# A nanobody against Flavobacteriaceae SecB

A phenylalanine, the first of an adjacent pair, lies in a loop near the C-terminus of the target, the preprotein translocase subunit SecB from Flavobacteriaceae. It marks the surface considered here, which also takes in several β-strands and a helix.

Target sequence: MKKSDISIEIFNAKALSFQVNNDNVFEGDLKFENINIALNSEFQIDEKNSAVGVKIDLTVILKENEKDLFGLSSFFEFGVYDLKDVLIKKDKNNILDSKFARKLLNIAIGGSRGMLSVYLSSTQYKGFTLPIANIPDDFFED

Starting nanobody (VHH): QVQLVESGGGLVQVGGSLRLSCVVSGSTIIYYIIGWYRQAPGKRREMVADIYNPGNINYAGSVKGRFTISRDNAKKTSYLQMNNVKPEDTGVYYCRLRLREEYWGQGTQVTVSS

The predicted pose of the binder on its target:
Amino acid sequence: MKKSDISIEIFNAKALSFQVNNDNVFEGDLKFENINIALNSEFQIDEKNSAVGVKIDLTVILKENEKDLFGLSSFFEFGVYDLKDVLIKKDKNNILDSKFARKLLNIAIGGSRGMLSVYLSSTQYKGFTLPIANIPDDFFED
Amino acid sequence: QVQLVESGGGLVQVGGSLRLSCVVSGSTIIYYIIGWYRQAPGKRREMVADIYNPGNINYAGSVKGRFTISRDNAKKTSYLQMNNVKPEDTGVYYCRLRLREEYWGQGTQVTVSS
């Protein structure tokens, strides 16, 4: 089976936390030029269960005063058939192949986008959509 | 978990140049706010330069045109290039990373001598 054909499943997808700061009231639309987005992830490889966990931490911050507007932490567990085929040894540790890691990360960001839209629907920030992340080719070191 | 390590500080002559580095470890960071702050003896910590989004860079007025902030995602490193340094640039320089939480490095001393 080619690496591009490795089967994956989503075993779990959940929000770990969501917070919204209601202390700031906007008088206009939330515009991309007025905010900064902080987004990072953490990977967890579980070889015994042929699974990879991906945690996403997302925060949207007002540029003017650096106050948090809202944030979401989420977790995605992927079952990865033939997990050994996408592991690479580096410094006595196993890490994910960079193209495969990018694939999982894109899926997790997409899921987080959906969760966020639902959570925001009852807040003053309804209608905000996390933009599509364009992860550069050199983001993961081979 | 997330850790910031500054380096590159030291003694530099007035008009000289120095390059500070900040290495970020402990997380895969896709979007982030990273910047440099400094603190002179007896003064408050002040912003020097920030990168917010691709193409959004702020400089303190006192360093504009002399300092350049940049980052290298592959090395997970932010740089502060300090050119034409002045005595008032003396201080401890801190790397700051804003994710959900705020993270600071230990600081690196820059001393400008005539």
């Amino acid at each position: 089976m080619k690496k591009s054909d490795i089967s994956i499943e989503i075993f779990n997808a959940k929000a770990l936390s969501f917070q919204v700061n209601n202390d700031n009231v906007f008088e206009g639309d939330l515009k991309f030029e007025n905010i900064n987005i902080a987004l990072n992830s953490e990977f967890q490889i579980d070889e015994k269960n042929s699974a990879v966990g991906v945690k996403i931490d997302l925060t949207v911050i007002l540029k003017e005063n650096e106050k948090d507007l809202f944030g979401l932490s989420s977790f995605f567990e992927f079952g990865v058939y033939d997990l050994k085929d996408v592991l690479i040894k580096k410094d006595k540790n196993n890490i994910l192949d960079s193209k495969f890691a990018r694939k999982l990360l894109n899926i997790a960001i997409g899921g987080s986008r959906g969760m966020l839209s639902v959570y925001l629907s009852s807040t003053q920030y309804k209608g905000f959509t996390l933009p599509i992340a364009n992860i550069p080719d050199d983001f993961f070191e081979d | 978990q997330v850790q910031l390590v500054e380096s590159g500080g030291g003694l530099v002559q007035v008009g000289g140049s120095l390059r500070l580095s900040c290495v970020v470890s402990g997380s895969t960071i896709i979007y982030y706010i990273i910047g440099w702050y400094r603190q002179a003896p007896g003064k408050r910590r002040e912003m020097v330069a920030d990168i917010y989004n691709p193409g959004n860079i702020n400089y303190a007025g006192s360093v504009k045109g002399r300092f350049t902030i940049s980052r290298d995602n592959a090395k997970k490193t932010s740089y502060l290039q300090m050119n034409n340094v002045k005595p008032e640039d003396t201080g401890v320089y801190y790397c700051r990373l804003r994710l959900r939480e705020e993270y600071w490095g230990q600081g690196t001393q820059v001393t400008v001598s005539s």

Nothing was tested at the bench, so all structures and effects on binding are a model's predictions. Numbering runs sequentially along each chain, not by an antibody scheme. Every mutation was made in the nanobody, and each mutant was compared with the working design, the best one up to that point. Initially this was the starting nanobody, which the model could not place on SecB with confidence.

## The CDR1 loop

The first mutant changed tyrosine 31 to valine, replacing an aromatic ring that had no reliable contacts with a small branched side chain. The predicted effect was negative. The binding mode stayed uncertain, leaving no contacts to explain the loss.

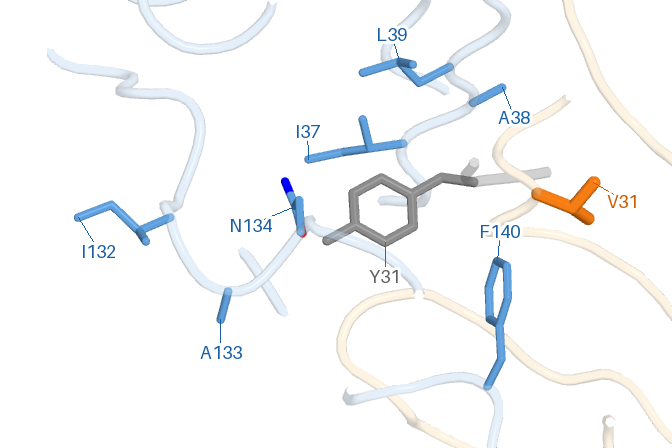
Tyrosine 31 to valine near target Ile37, Leu39 and Ala133, with the old side chain gray, the new one orange and target residues blue. In every panel, a dashed line is a polar contact in that particular model; the description keeps to bonds found in a majority of the models.

Isoleucine 29 to arginine put a long, charged side chain at a hydrophobic position with no known partner. This was predicted to diminish binding. Arginine found no dependable contact either, and the mutation was dropped.

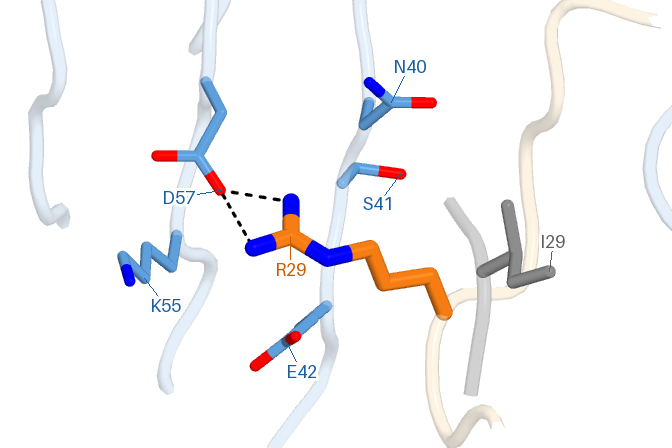
Isoleucine 29 to arginine, with target Asn40, Ser41, Glu42 and Asp57.

Tyrosine 31 to lysine exchanged the still unplaced ring for a flexible chain ending in a positive charge. The modelled interface deteriorated, and the nanobody remained without a trustworthy position.

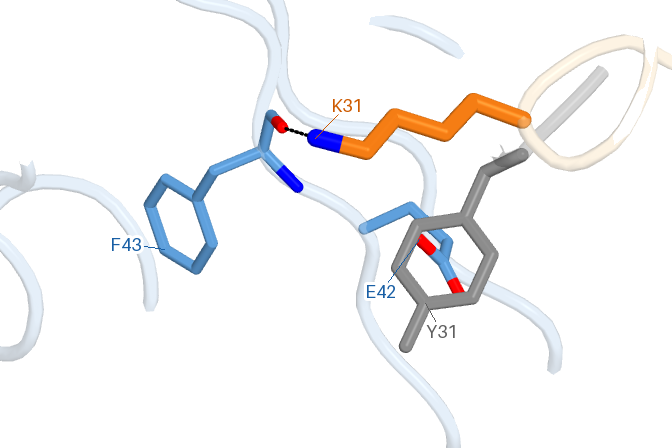
Tyrosine 31 to lysine, with target Glu42 and Phe43.

Serine 27 to alanine removed a hydroxyl whose partners, if any, could not yet be identified. The mutation was predicted to be deleterious. Losing a hydrogen-bonding group may have mattered, but the structure was too uncertain to show it.

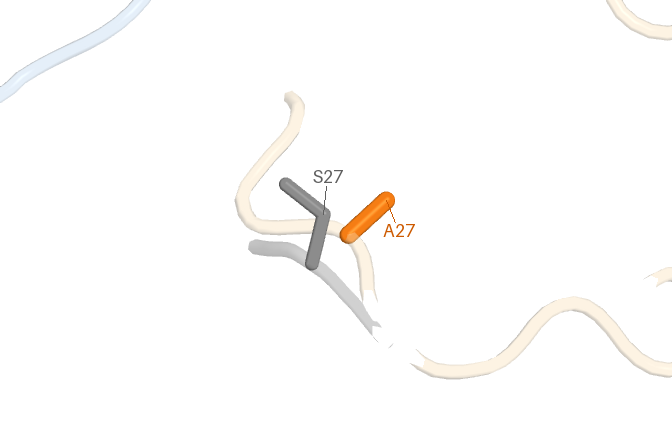
Serine 27 to alanine, with no target residue near enough to be drawn.

## Across the three binding loops

One mutant combined tyrosine 32 to lysine in CDR1 with asparagine 56 to phenylalanine in CDR2, neither original residue having a defined contact. The pair was predicted to destabilize the complex. No credible arrangement emerged, and the two effects could not be separated.

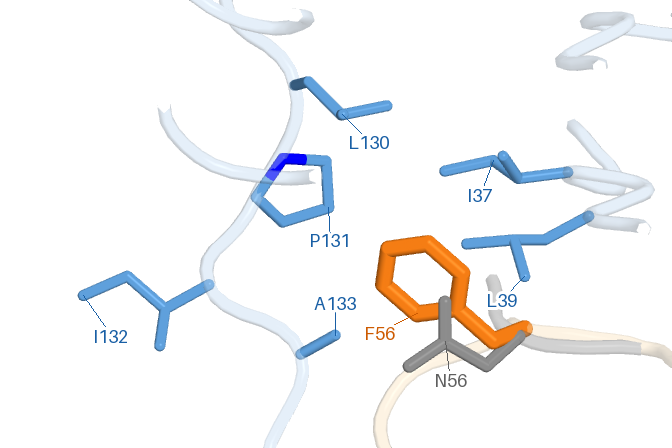
Asparagine 56 to phenylalanine, with target Ile37, Leu39, Pro131 and Ile132.

In CDR3, arginine 100 to leucine took the charge and hydrogen-bond donors from a side chain with no established partner. Predicted binding diminished. The pose was again unreliable, so any polar role for the arginine was conjecture at this stage.

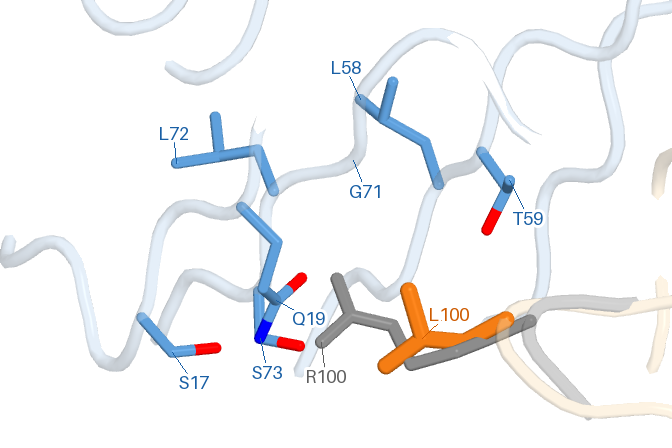
Arginine 100 to leucine, with target Gln19, Thr59 and Ser73.

Tyrosine 31 to aspartate tested a short, acidic side chain in place of the ring, whose surroundings were still undefined. Its predicted effect was negative, with no clearer pose. Valine, lysine and aspartate had all fallen short of tyrosine, which suggested that its size or aromatic surface was useful.

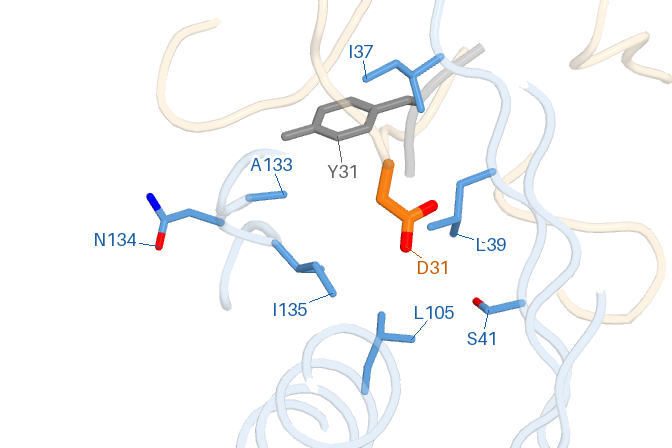
Tyrosine 31 to aspartate, with target Ile37, Leu39, Leu105 and Ala133.

Isoleucine 30 to threonine in CDR1 came with arginine 98 to valine in CDR3; neither residue had contacts that could be trusted. The modelled interface deteriorated. One mutation reduced hydrophobic surface and the other removed a charge, but the unresolved complex did not reveal which mattered.

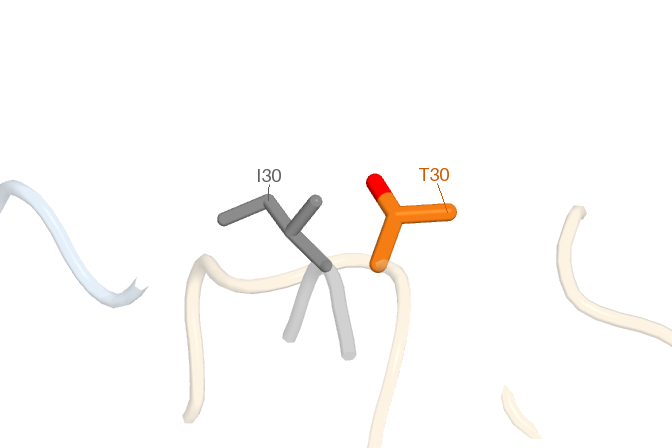
Isoleucine 30 to threonine, with no target residue within drawing range.

Isoleucine 29 to valine and isoleucine 33 to leucine were conservative CDR1 mutations, also at positions without assigned contacts. Together they were predicted to boost binding greatly, and this mutant became the working design. The nanobody now adopted a confident pose, with CDR1 paired backbone to backbone with target Leu39 and Ser41.

The new side chains contributed little directly: Val29 only grazed target Leu39, Asn40 and Phe139, and Leu33 brushed target Asn36 and Glu66. They may have helped the loop take a shape suited to strand pairing, though neither was tested alone.

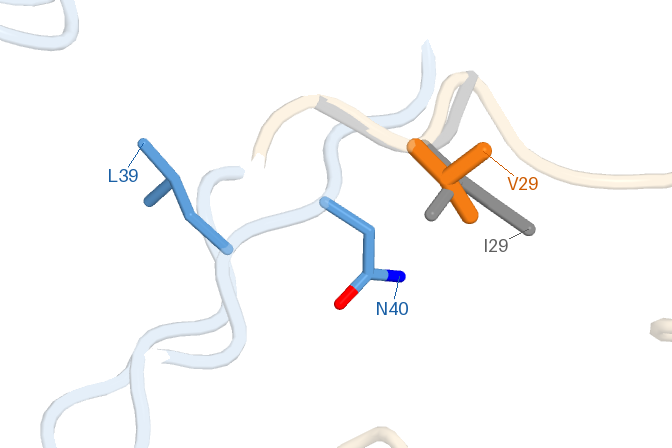
Isoleucine 29 to valine, with target Leu39 and Asn40.

Glycine 26 to tyrosine and threonine 28 to histidine added two rings to CDR1. Gly26 had lain in slight contact with target Glu42, while Thr28 had made a backbone hydrogen bond with target Ser41 and rested against Phe139 and Phe140. The predicted effect was strongly negative, and the defined pose disappeared. Either ring might have crowded this end of the strand, or the loop might have needed glycine's flexibility.

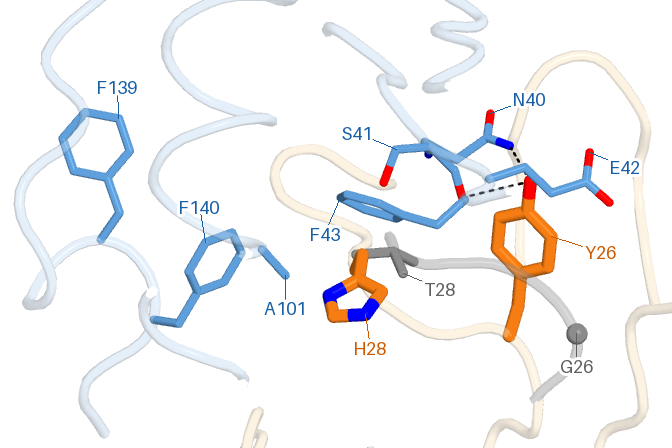
Threonine 28 to histidine and glycine 26 to tyrosine, with target Ser41, Glu42, Phe139 and Phe140.

## Around the CDR2 and CDR3 contacts

Proline 54 to tyrosine altered a CDR2 residue that made no persistent contact with SecB. The mutation was predicted to destabilize the complex severely, and the model could no longer place the nanobody. No lost contact accounted for this; proline's constrained backbone may have been holding CDR2 in shape.

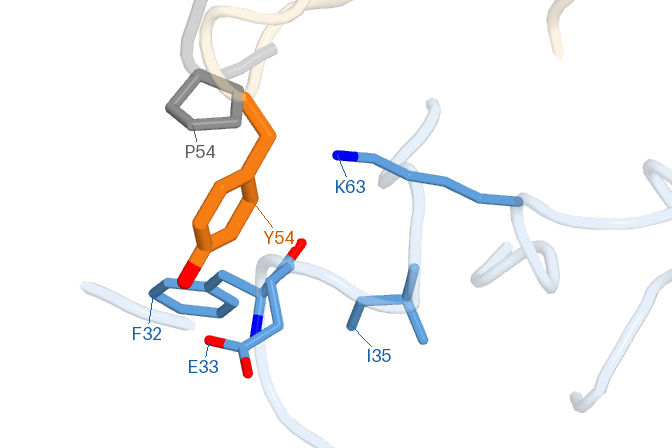
Proline 54 to tyrosine, laid onto the earlier pose, with target Phe32, Glu33, Ile35 and Lys63.

Tyrosine 52 to lysine was paired with arginine 100 to lysine. Tyr52 of CDR2 had leaned on target Asn36 and Lys63. Arg100 had hydrogen-bonded to target Thr59 and Ser73 and to the backbone of Leu58 and Leu72. The modelled interface deteriorated sharply, leaving no reliable pose. Lysine kept the charge at position 100 but probably could not reproduce arginine's spread of hydrogen bonds, while at position 52 it may have been repelled by target Lys63.

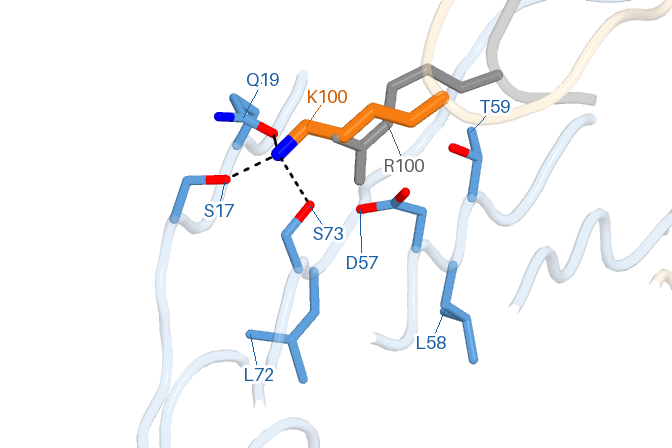
Arginine 100 to lysine, with target Leu58, Thr59, Leu72 and Ser73.

Tyrosine 31 to valine returned, this time with arginine 100 to phenylalanine. Tyr31 had packed against target Ile37, Ala38, Leu39 and Ala133 and shared a backbone hydrogen bond with Leu39; Arg100 had held the polar network just described. This combination was predicted to be highly deleterious, and the pose dissolved. Valine offered less surface to the hydrophobic patch, and phenylalanine lacked side-chain donors. Both explanations agreed with the earlier single mutants, although their shares here were unknown.

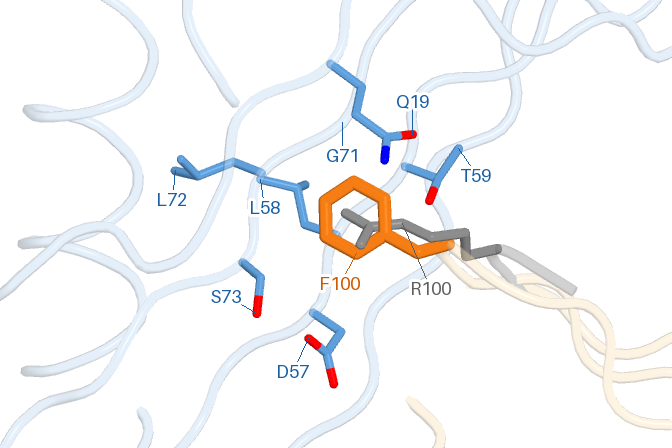
Arginine 100 to phenylalanine, with target Gln19, Thr59 and Ser73.

## Along the target strand from Asn36 to Ser41

Threonine 28 to asparagine revisited the residue that paired with target Ser41 and lay against Phe139 and Phe140. The modelled interface improved, and the mutation entered the working design. Asn28 kept those interactions and added a hydrogen bond to the Ser41 backbone, although nanobody Tyr31 lost its packing on target Ala38. The small amide probably reinforced the strand pairing without the bulk of the histidine tried earlier.

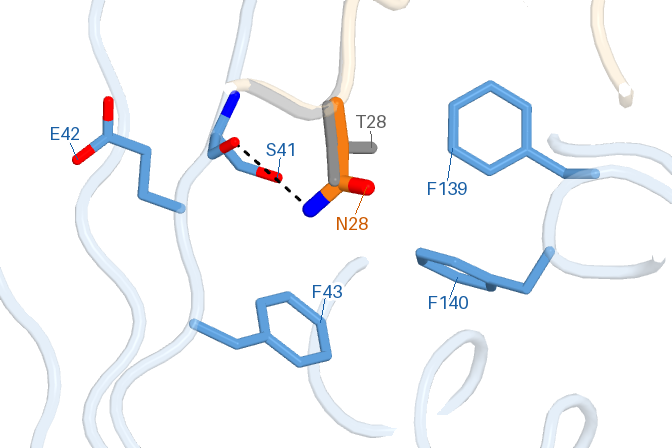
Threonine 28 to asparagine, with target Ser41, Phe139 and Phe140.

Proline 54 to tyrosine was then tried in this updated background, where the proline still had no lasting target contact. It was again predicted to diminish binding drastically, with no dependable pose. The repetition supported an indirect role for proline, or a poor fit for so large a replacement.

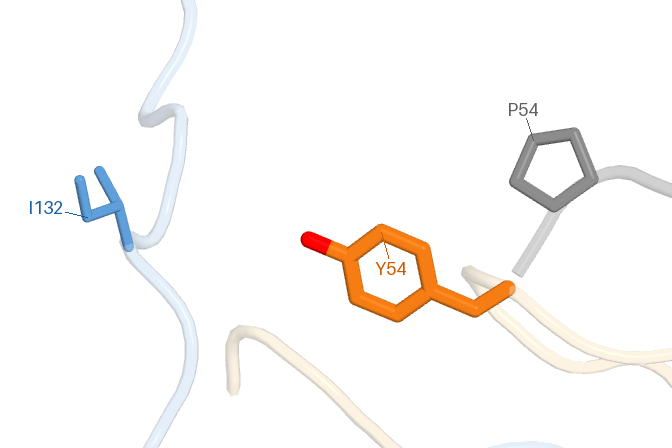
Proline 54 to tyrosine, superposed on the earlier pose, with target Ile132.

Glycine 55 to aspartate and asparagine 56 to aspartate introduced two negative charges into CDR2. Gly55 had no regular partner, and Asn56 only just reached target Lys63. The predicted effect was positive, and both mutations were carried forward. Asp56 formed a salt bridge with Lys63, whereas Asp55 made no consistent contact. The charge pair was the likelier source of the gain, but no mutant isolated it.

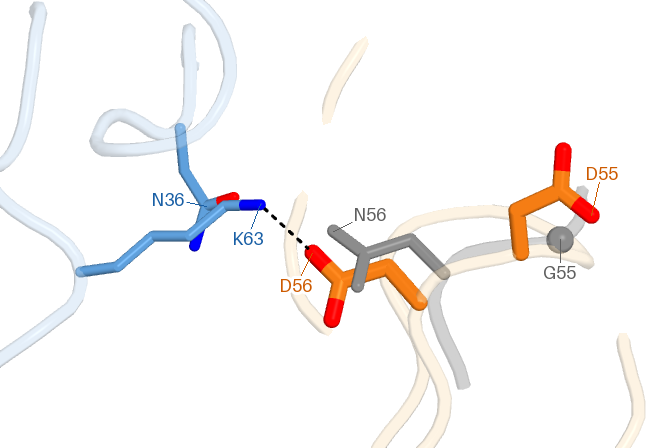
Asparagine 56 to aspartate and glycine 55 to aspartate, with target Asn36 and Lys63.

Isoleucine 30 to valine and tyrosine 52 to isoleucine made two contacting side chains smaller. Ile30 had paired with the backbone of target Leu39 and nestled among Leu39, Asn40, Leu105, Ile135 and Phe139. Tyr52 by now lay against target Asn36 and Ile37, with a hydrogen bond to the Ile37 backbone. A large loss of binding was predicted, and the pose became uncertain. Valine may have underfilled the hydrophobic pocket, and isoleucine lacked tyrosine's ring and hydroxyl; either could have been responsible.

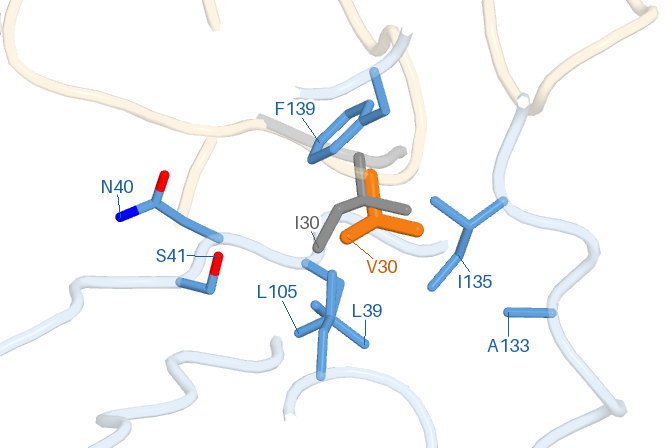
Isoleucine 30 to valine, with target Leu39, Leu105, Ile135 and Phe139.

Tyrosine 52 to serine was combined with leucine 99 to aspartate in CDR3. The tyrosine had the same contacts with target Asn36 and Ile37, and Leu99 had packed against target Asn40. These mutations were predicted to destabilize the complex greatly, and no convincing pose remained. Serine retained a hydroxyl but probably lacked the reach, while aspartate replaced a nonpolar contact with a charge. Every replacement of Tyr52 had come with a second mutation, so its importance remained an inference.

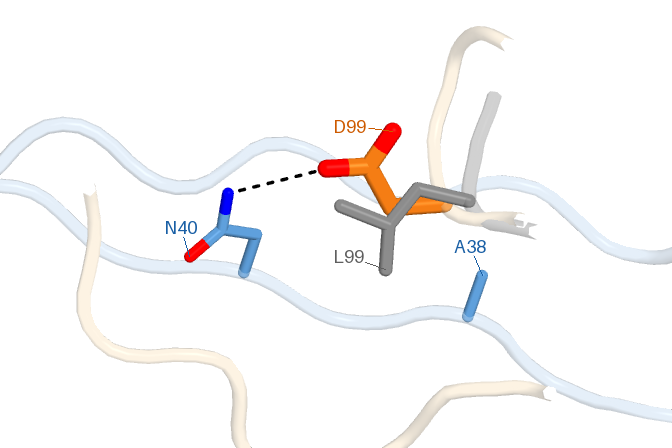
Leucine 99 to aspartate, with target Ala38 and Asn40.

## The interface as a whole

The best design carried five mutations: threonine 28 to asparagine, isoleucine 29 to valine, isoleucine 33 to leucine, glycine 55 to aspartate and asparagine 56 to aspartate. It had a confidently modelled interface and was predicted to bind far better than the starting nanobody.

Final sequence: QVQLVESGGGLVQVGGSLRLSCVVSGSNVIYYLIGWYRQAPGKRREMVADIYNPDDINYAGSVKGRFTISRDNAKKTSYLQMNNVKPEDTGVYYCRLRLREEYWGQGTQVTVSS

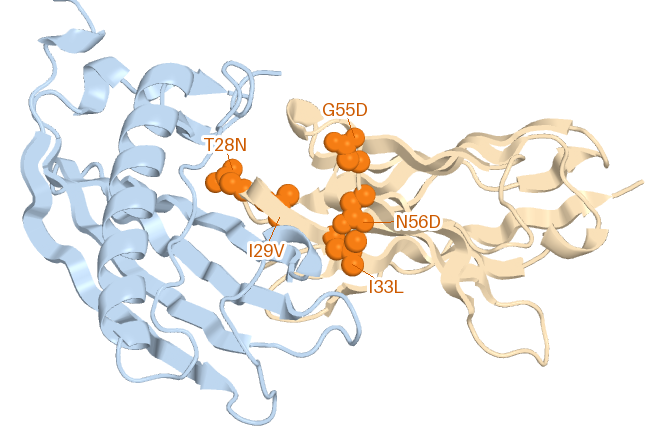
The final complex, with SecB pale blue, the nanobody pale orange and side chains that differ from the start as orange spheres.

Above all, the predictions favored a CDR1 that paired with the target backbone at Leu39 and Ser41. This went with a small amide at nanobody position 28, an isoleucine at 30 reaching target Leu105, Ile135 and Phe139, and a tyrosine at 31 covering target Ile37, Leu39 and Ala133. Nanobody Ser27 added hydrogen bonds to target Asn40 and Ser41, and framework Lys76 met Phe139 through packing and a bond to its backbone. Val29 and Leu33 were favored together, probably for loop shape.

In CDR2, the predictions favored Tyr52 against target Asn36 and Ile37, proline at 54, and an acidic residue at 56 facing target Lys63. In CDR3, the preferred model had Leu99 on target Asn40 and Arg100 hydrogen-bonded to Ser73, the one partner it retained. Nanobody Arg96 and Arg98 both formed salt bridges with target Glu66, and Arg98 also engaged Asp68 and Ile61. Nanobody Glu102 sat near the like charge of Glu66, a possible liability that went untested.

The predictions argued against replacing Tyr31 with smaller or charged residues, putting arginine at 29 or tyrosine at 54, and giving up Ser27 or Arg100. On the weaker evidence of paired mutations, they also disfavored rings at 26 and 28, smaller side chains at 30 and 52, and a negative charge at 99.